# Minibinder design review: a C_GCAxxG_C_C family protein

The target is a C_GCAxxG_C_C family protein from Thermodesulfobacteriota.

Target sequence: MEEICMDLETAALKAGQYFGNGYHCAEAVVAATLEAAGQDKVQIQAAISCATAFGGGFGKSFEEACGALSGALIAIGYFHGRKTLDESWDLPARMGDDIRQAFLEQTGTTHCRTLRDRFGEEHQMAECRILVQETTRELIRILT

Starting binder: QDWREFYQDEDLLNEVIEFLEFLVEYYETKIRQVDAATAALQQHPHQLSPQQHQQEYQFLQQQRGRFRRSLRRHRRRLRQLLAFRRELRAANQ

Backbone model:
């Protein structure tokens, strides 16, 4: 797949803008990443729909995985997921572990609850926007 | 894609500039907090074991490095977008 957008910072900032303007964290990461890679609107919307249930941790539980990380994994699957059972899943698995490790290096945890407790209510939206932006930037770096 | 295409809408450009200004202050504050924590750690060297002290010091320096790189990146993009906004406003007069 040919890379069309070369500017990681623009994609990251757009992900942050999408967050809270109709898209939750997982949807924002998927939308900005696929847009930066020049995907058409039908494909982008389909991938966003796969991310919807991962908002607010899992399903608005605000417990398990941060939605930004979940959205990154969905985007990896979009670009590198197996199309047949005879394909190896080593590449998407490696990319998934790469984004997981990058996320842990920045935050120390994948848990939405732990992150939200650390941020506090006053700063939660700004901190989550930062996570969405940084996750999108790291994801695009991994994908290219 | 040329990022200039995405910021032709001045309302969008202004929103992004405002958040970049917040990010610069955010990381400046994070660096000040890490520097204060580093100073406090060094002023009380016996509160932790030598191994715990070294681990905490290394963690603080790693965090400082990450925050500094983020700060530089956001300052650069903010300068670019501020210059671009001046160009747009001059072109529209």

All structures and outcomes described here are computed predictions, not laboratory measurements.

## The binder's second helix and its flanks

Trial 1 pairs two binder mutations, Leu20→Phe and Arg66→Glu. Leu20, on the second helix, rests against the target's Leu13, and Arg66, on the third, against its Gln106. The double mutant is predicted to perform far worse than the baseline, which is the starting design. No reliable bound arrangement emerges. The larger ring may crowd its site, or the new acid may be repelled by the target's nearby Glu105, but the effects cannot be separated.

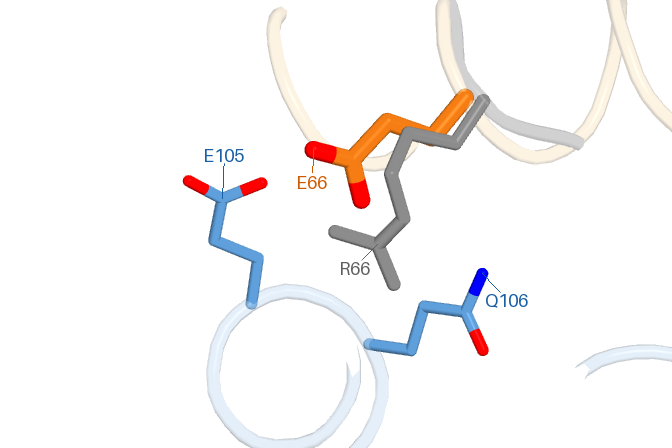
Arg66→Glu, overlaid on the earlier pose, near target Glu105 and Gln106, with the old side chain gray, the new one orange and target residues blue. Dashes in these pictures mark polar contacts in a single prediction; the discussion ignores those that don't recur across predictions.

Trial 2 makes Leu23→Tyr, where the leucine meets the target's Ile130. Benchmarked against the baseline, the variant ranks far lower for predicted binding, and its placement is uncertain. A long ring with a polar tip probably fits this greasy contact less well than leucine.

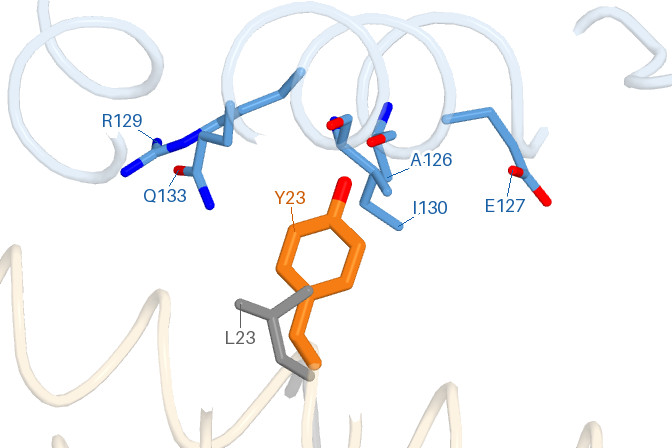
Leu23→Tyr, overlaid on the earlier pose, near target Glu127, Ile130 and Gln133.

Trial 3 tests Phe19→Met. The phenylalanine lies against the target's Arg129 and Gln133. Predicted recognition of the target is far poorer than in the baseline, with no dependable pose. Methionine is also hydrophobic, so the loss suggests that this site needs a flat, rigid ring.

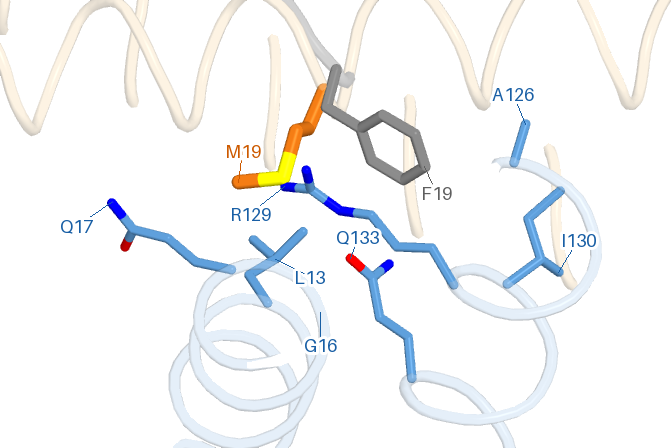
Phe19→Met, overlaid on the earlier pose, near target Leu13, Arg129 and Gln133.

Trial 4 combines Trp3→Phe and His74→Leu. Trp3, on the first helix, covers the target's Thr10, while His74 only grazes its Glu9 and Glu134. The variant's modelled grip is far looser than before, and it finds no convincing position. A smaller ring at 3 or a nonpolar group beside two acids could be responsible.

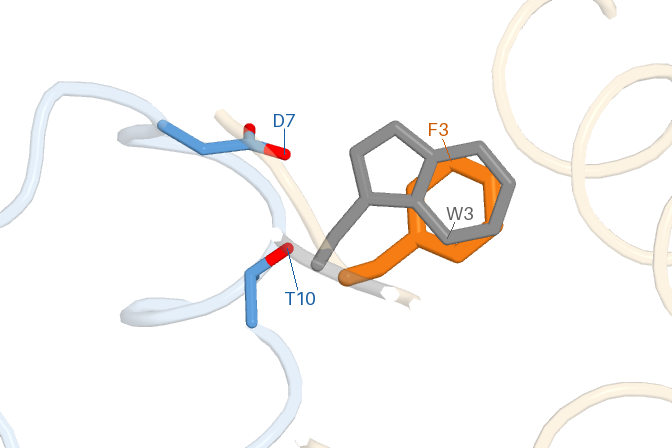
Trp3→Phe, overlaid on the earlier pose, near target Asp7 and Thr10.

Trial 5 introduces Glu15→Gln and Phe19→Lys. Glu15 forms a salt bridge with the target's Arg129, which Phe19 also touches, along with Gln133. The pair leaves the predicted hold far looser than the baseline's, with the pose unresolved. Losing the ring would fit trial 3, though removing an acid and adding a positive charge beside that arginine may also matter.

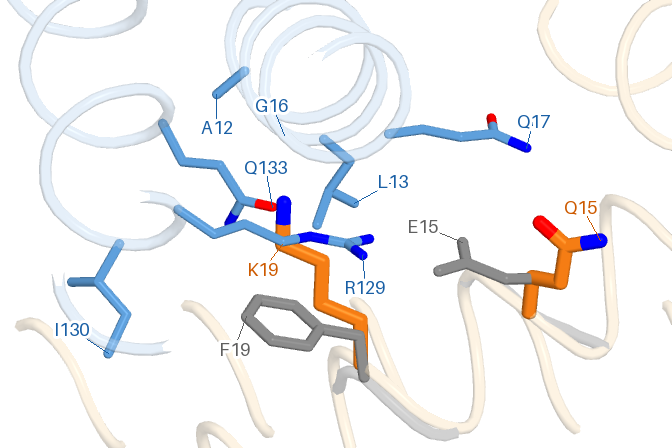
Phe19→Lys and Glu15→Gln, overlaid on the earlier pose, near target Gln17, Arg129 and Gln133.

## Ring side chains along the binding face

Trial 6 makes Tyr7→Glu, at a residue that only brushes the target's Thr10 and Leu13. Swapping in glutamate is expected to give a far weaker binder, and no trustworthy complex forms. Such light contacts explain little. The ring may support the binder's own fold, or an acid may be unwelcome near the target's Asp7 and Glu9.

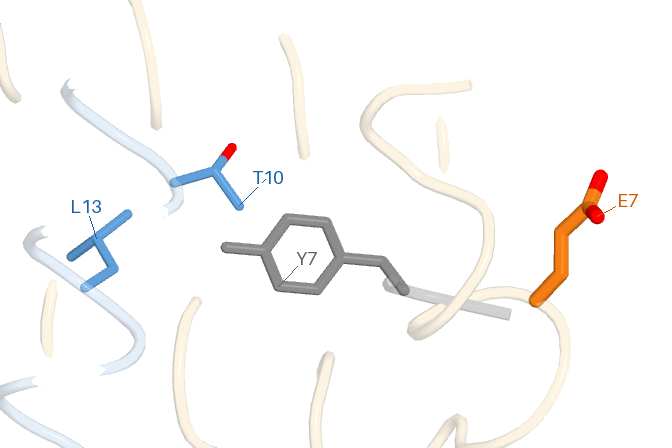
Tyr7→Glu, overlaid on the earlier pose, near target Thr10 and Leu13.

Trial 7 joins Phe22→Tyr with Leu23→Ala. The original residues sit on the target's Ala126 and Ile130, respectively. This form is predicted to perform far worse than the baseline and cannot be placed with confidence. Alanine plausibly leaves a gap where tyrosine was too large in trial 2, although the mutation at 22 clouds that reading.

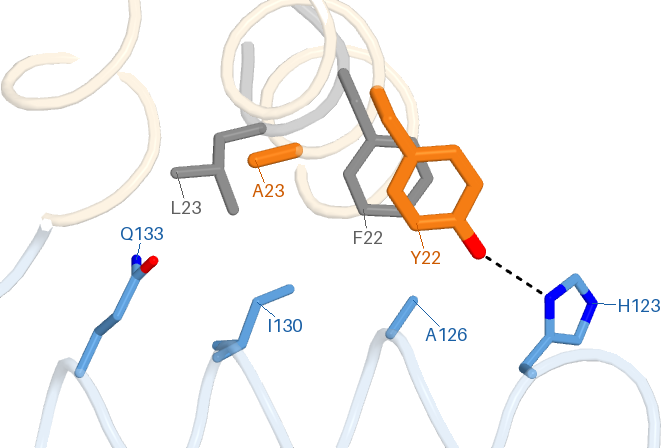
Phe22→Tyr and Leu23→Ala near target His123, Ala126, Ile130 and Gln133.

Trial 8 couples Lys30→Asn with Arg73→Trp. Lys30 has no lasting contact with the target. Arg73 lies against the target's Glu9 and Arg137, tolerating the latter's like charge while forming salt bridges to Glu9 and Glu134. The variant ranks far below the baseline for predicted binding, without a reliable pose. Losing both bridges is the likelier cause, but neither mutation is tested alone.

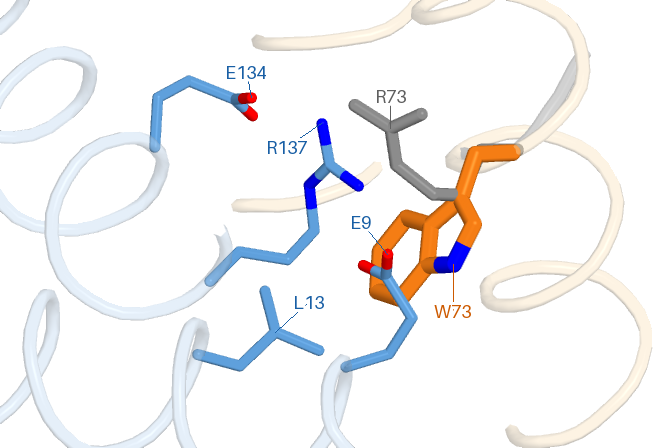
Arg73→Trp, overlaid on the earlier pose, near target Glu9, Glu134 and Arg137.

Trial 9 tries Phe19→Tyr, again at the ring beside the target's Arg129 and Gln133. Predicted recognition improves over the baseline. Tyr19 keeps both contacts, reaches the target's Leu13 and hydrogen-bonds to its Gln133. It likely succeeds by preserving the ring that methionine and lysine lack while adding a polar tip. The gain comes despite losing the binder's Glu15 salt bridge and the packing of its Leu12 and Val16 on the target's Gln17 and Leu13. This design becomes the baseline.

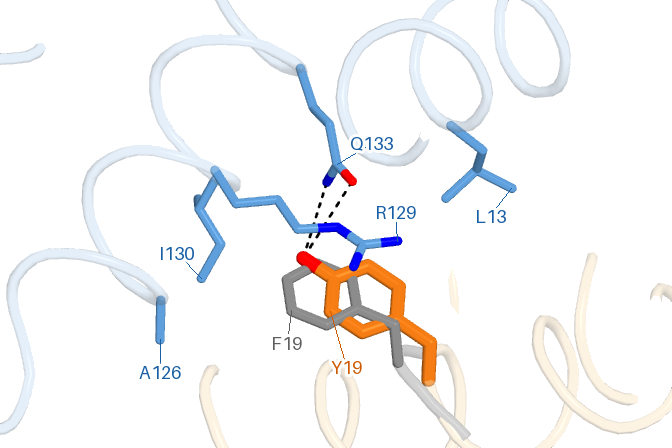
Phe19→Tyr near target Leu13, Arg129, Ile130 and Gln133.

## The interface rim and the target's N-terminal helix

Trial 10 combines Glu15→Trp and Arg77→Ile. Glu15 now has no steady partner, whereas Arg77 forms a salt bridge with the target's Asp7, packs against its Glu9 and hydrogen-bonds to its Thr10. The modelled grip is looser than before. The binder docks differently, and neither new residue keeps contact with the target. The arginine's polar links may have been fixing the orientation.

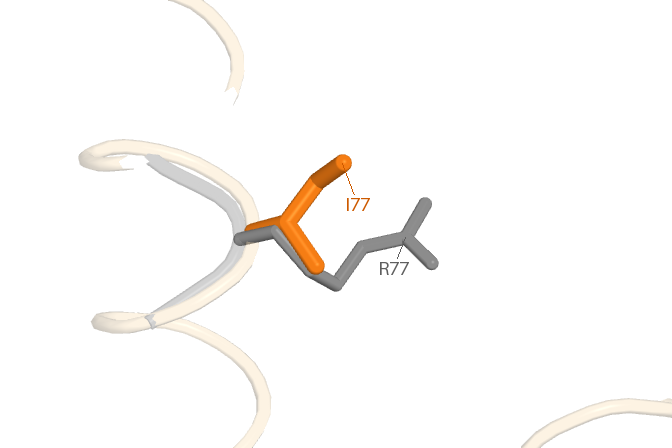
Arg77→Ile, with the old binder overlaid on the new pose and no target residue close enough to draw.

Trial 11 makes Val16→Gln, where valine lightly touches the target's Leu13 and Gln17. The mutation leaves the predicted hold far looser than the baseline's. Gln16 skims the same residues plus the target's Arg129, and the binder's Phe6 trades the target's Met6 for Lys14. These small differences do not account for so large a loss.

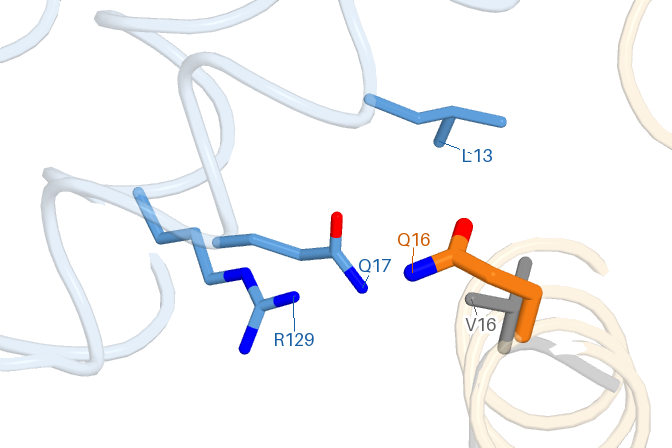
Val16→Gln near target Leu13, Gln17 and Arg129.

Trial 12 isolates Glu15→Trp, replacing the acid that no longer engages the target. Swapping in tryptophan is expected to give a far weaker binder, with no settled pose. Lost contacts cannot explain this, and the drop is larger than when Ile77 accompanies it. The bulky ring may favor other docking arrangements.

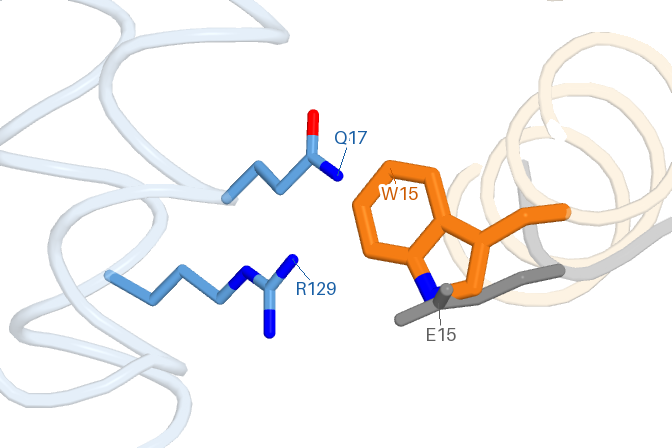
Glu15→Trp near target Gln17 and Arg129.

Trial 13 pairs Glu15→Trp, at that same unengaged position, with His74→Lys. In the baseline, His74 hydrogen-bonds to the target's Glu9. This form is predicted to perform worse than the baseline. Trp15 settles on the target's Leu13 and Gln17, and Lys74 forms a salt bridge with its Glu134 but approaches its positive Arg137. The binder's Val16 gains packing on the target's Glu9, and Tyr19 a hydrogen bond to its Glu134. Lysine seems to soften the cost of tryptophan, perhaps through that bridge, without cancelling it.

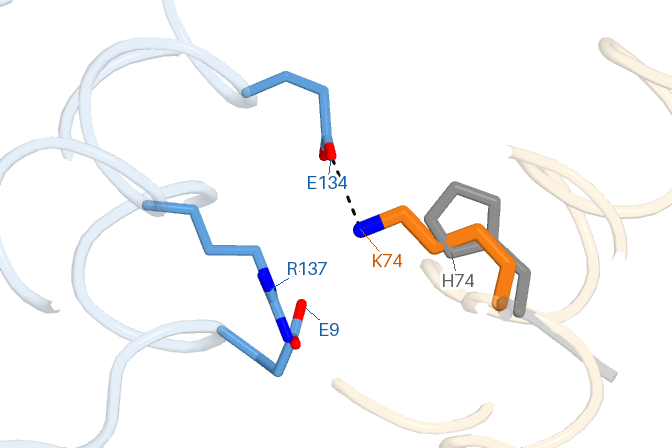
His74→Lys near target Glu9, Glu134 and Arg137, with the old binder overlaid on the new pose.

Trial 14 tests Arg77→Ile alone, removing the side chain that engages the target's Asp7, Glu9 and Thr10. The variant ranks below the baseline for predicted binding. As in trial 10, the binder takes another orientation and Ile77 finds no stable partner. In this background, nothing appears to replace the arginine's anchoring.

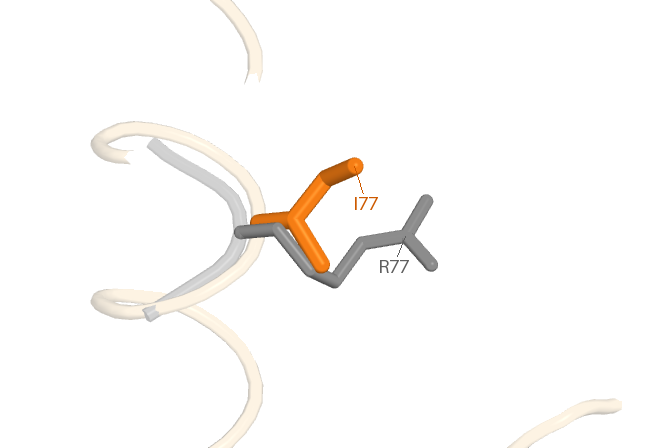
Arg77→Ile alone, with the old binder overlaid on the new pose and the target too distant to draw.

Trial 15 makes Arg77→Leu at the same three-way contact. Predicted recognition is far poorer than in the baseline. The pose again changes, leaving Leu77 without a steady contact. The lost polar links probably matter here too, but the contacts do not reveal why leucine fares worse than isoleucine.

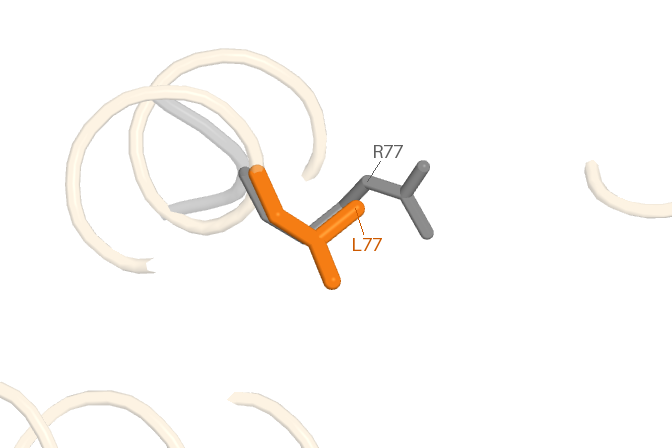
Arg77→Leu, with the old binder overlaid on the new pose and no target residue within drawing range.

## The two ends of the binding face

Trial 16 combines Phe22→Tyr and Arg77→Ile. Phe22 now only grazes the target's Ala126 and Ile130, while Arg77 still engages its Asp7, Glu9 and Thr10. The modelled grip is tighter than before. The pose shifts, and Ile77 packs against the target's Met6 and Glu9. The binder's Trp3 gains packing on that methionine and a backbone hydrogen bond to the target's Asp7. Its Phe6 moves from the target's Met6 to Lys14, and Tyr19 stops packing on the target's Gln133.

A hydrophobic cluster around the methionine plausibly compensates for the lost salt bridge. Since Ile77 alone loses ground, Tyr22 makes the difference in this pairing, although its faint contact with the target's Ala126 does not show how. Both mutations enter the baseline.

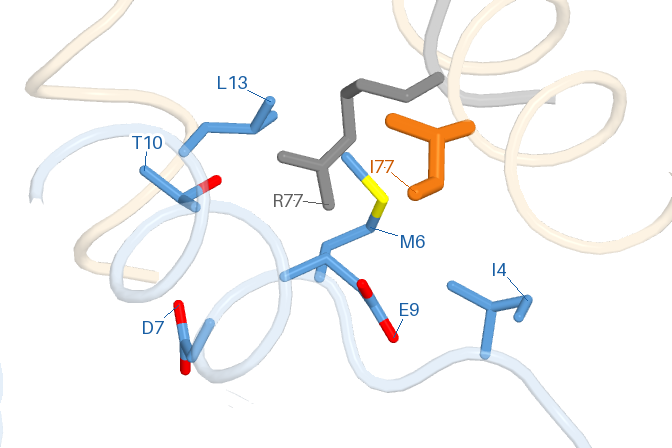
Arg77→Ile near target Ile4, Met6, Asp7, Glu9 and Thr10.

Trial 17 makes Phe6→Ala and Ile77→Arg. Phe6 lies on the target's Thr10 and Lys14, and Ile77 on its Met6 and Glu9. Together they leave the predicted hold far looser than the baseline's. The binder shifts, Ala6 loses touch, and Arg77 regains the Asp7 salt bridge and Glu9 packing. Trp3 gives up both recent gains, the binder's Tyr7 moves from the target's Thr10 to Asp7, and Glu15 meets the target's Leu13. The first helix seems to lose its seat, though either mutation could be the cause.

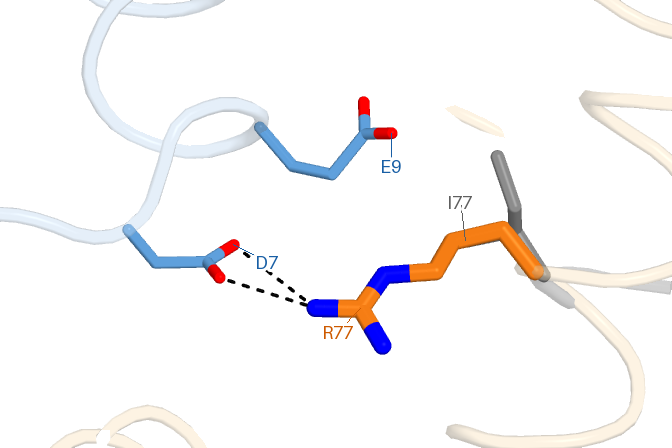
Ile77→Arg near target Asp7 and Glu9, with the old binder overlaid on the new pose.

Trial 18 pairs Asp2→Leu with Phe6→Leu. Asp2 brushes the target's Asp7, and Phe6 covers its Thr10 and Lys14. Swapping in the two leucines is expected to give a far weaker binder, and no credible pose results. A need for the ring at 6 would fit trial 17, but the aspartate may also stabilize the start of the helix.

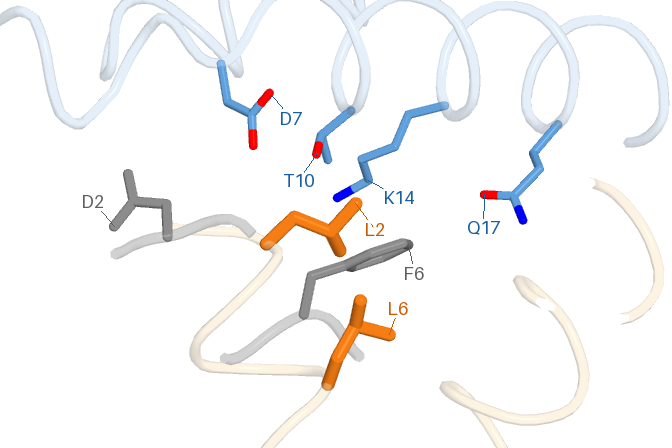
Phe6→Leu and Asp2→Leu near target Asp7, Thr10, Lys14 and Gln17.

## What this target wants from a binder

The best design comes from trial 16 and carries Phe19→Tyr, Phe22→Tyr and Arg77→Ile. It is predicted to bind far better than the start, with a confidently modelled interface.

Final binder: QDWREFYQDEDLLNEVIEYLEYLVEYYETKIRQVDAATAALQQHPHQLSPQQHQQEYQFLQQQRGRFRRSLRRHRRILRQLLAFRRELRAANQ

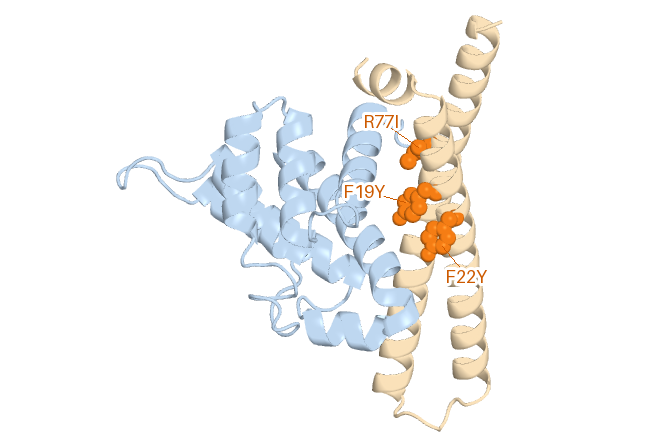
The whole final complex, with the target pale blue, the binder pale orange and side chains that differ from the start as orange spheres.

On the binder's first helix, the predictions favor keeping the aromatic Trp3, Phe6 and Tyr7 around the target's Thr10. On the second, they favor an aromatic at 19, preferably tyrosine, against the target's Leu13 and Arg129, with leucine-sized groups at 20 and 23 on its Leu13 and Ile130. The binder's Tyr26, never varied, hydrogen-bonds to the target's Glu127.

On the third helix, the modelled interface relies on Arg73 bridging the target's Glu9 and Glu134, with hydrogen bonds from Arg66 to the backbone of its Gln106, His74 to its Gln133, and Arg76 to the backbone of its Glu2. Ile77, Gln80 and Leu81 join Trp3 around the target's Met6. Isoleucine at 77 is favored only alongside Tyr22; with Phe22, arginine does better.

The predictions argue against methionine at 19, tyrosine at 23, glutamate at 7, glutamine at 16, tryptophan at 15 and leucine at 77. They also discourage shrinking the rings at 3 and 6 or replacing Arg66 and Arg73, although that evidence comes only from paired mutations.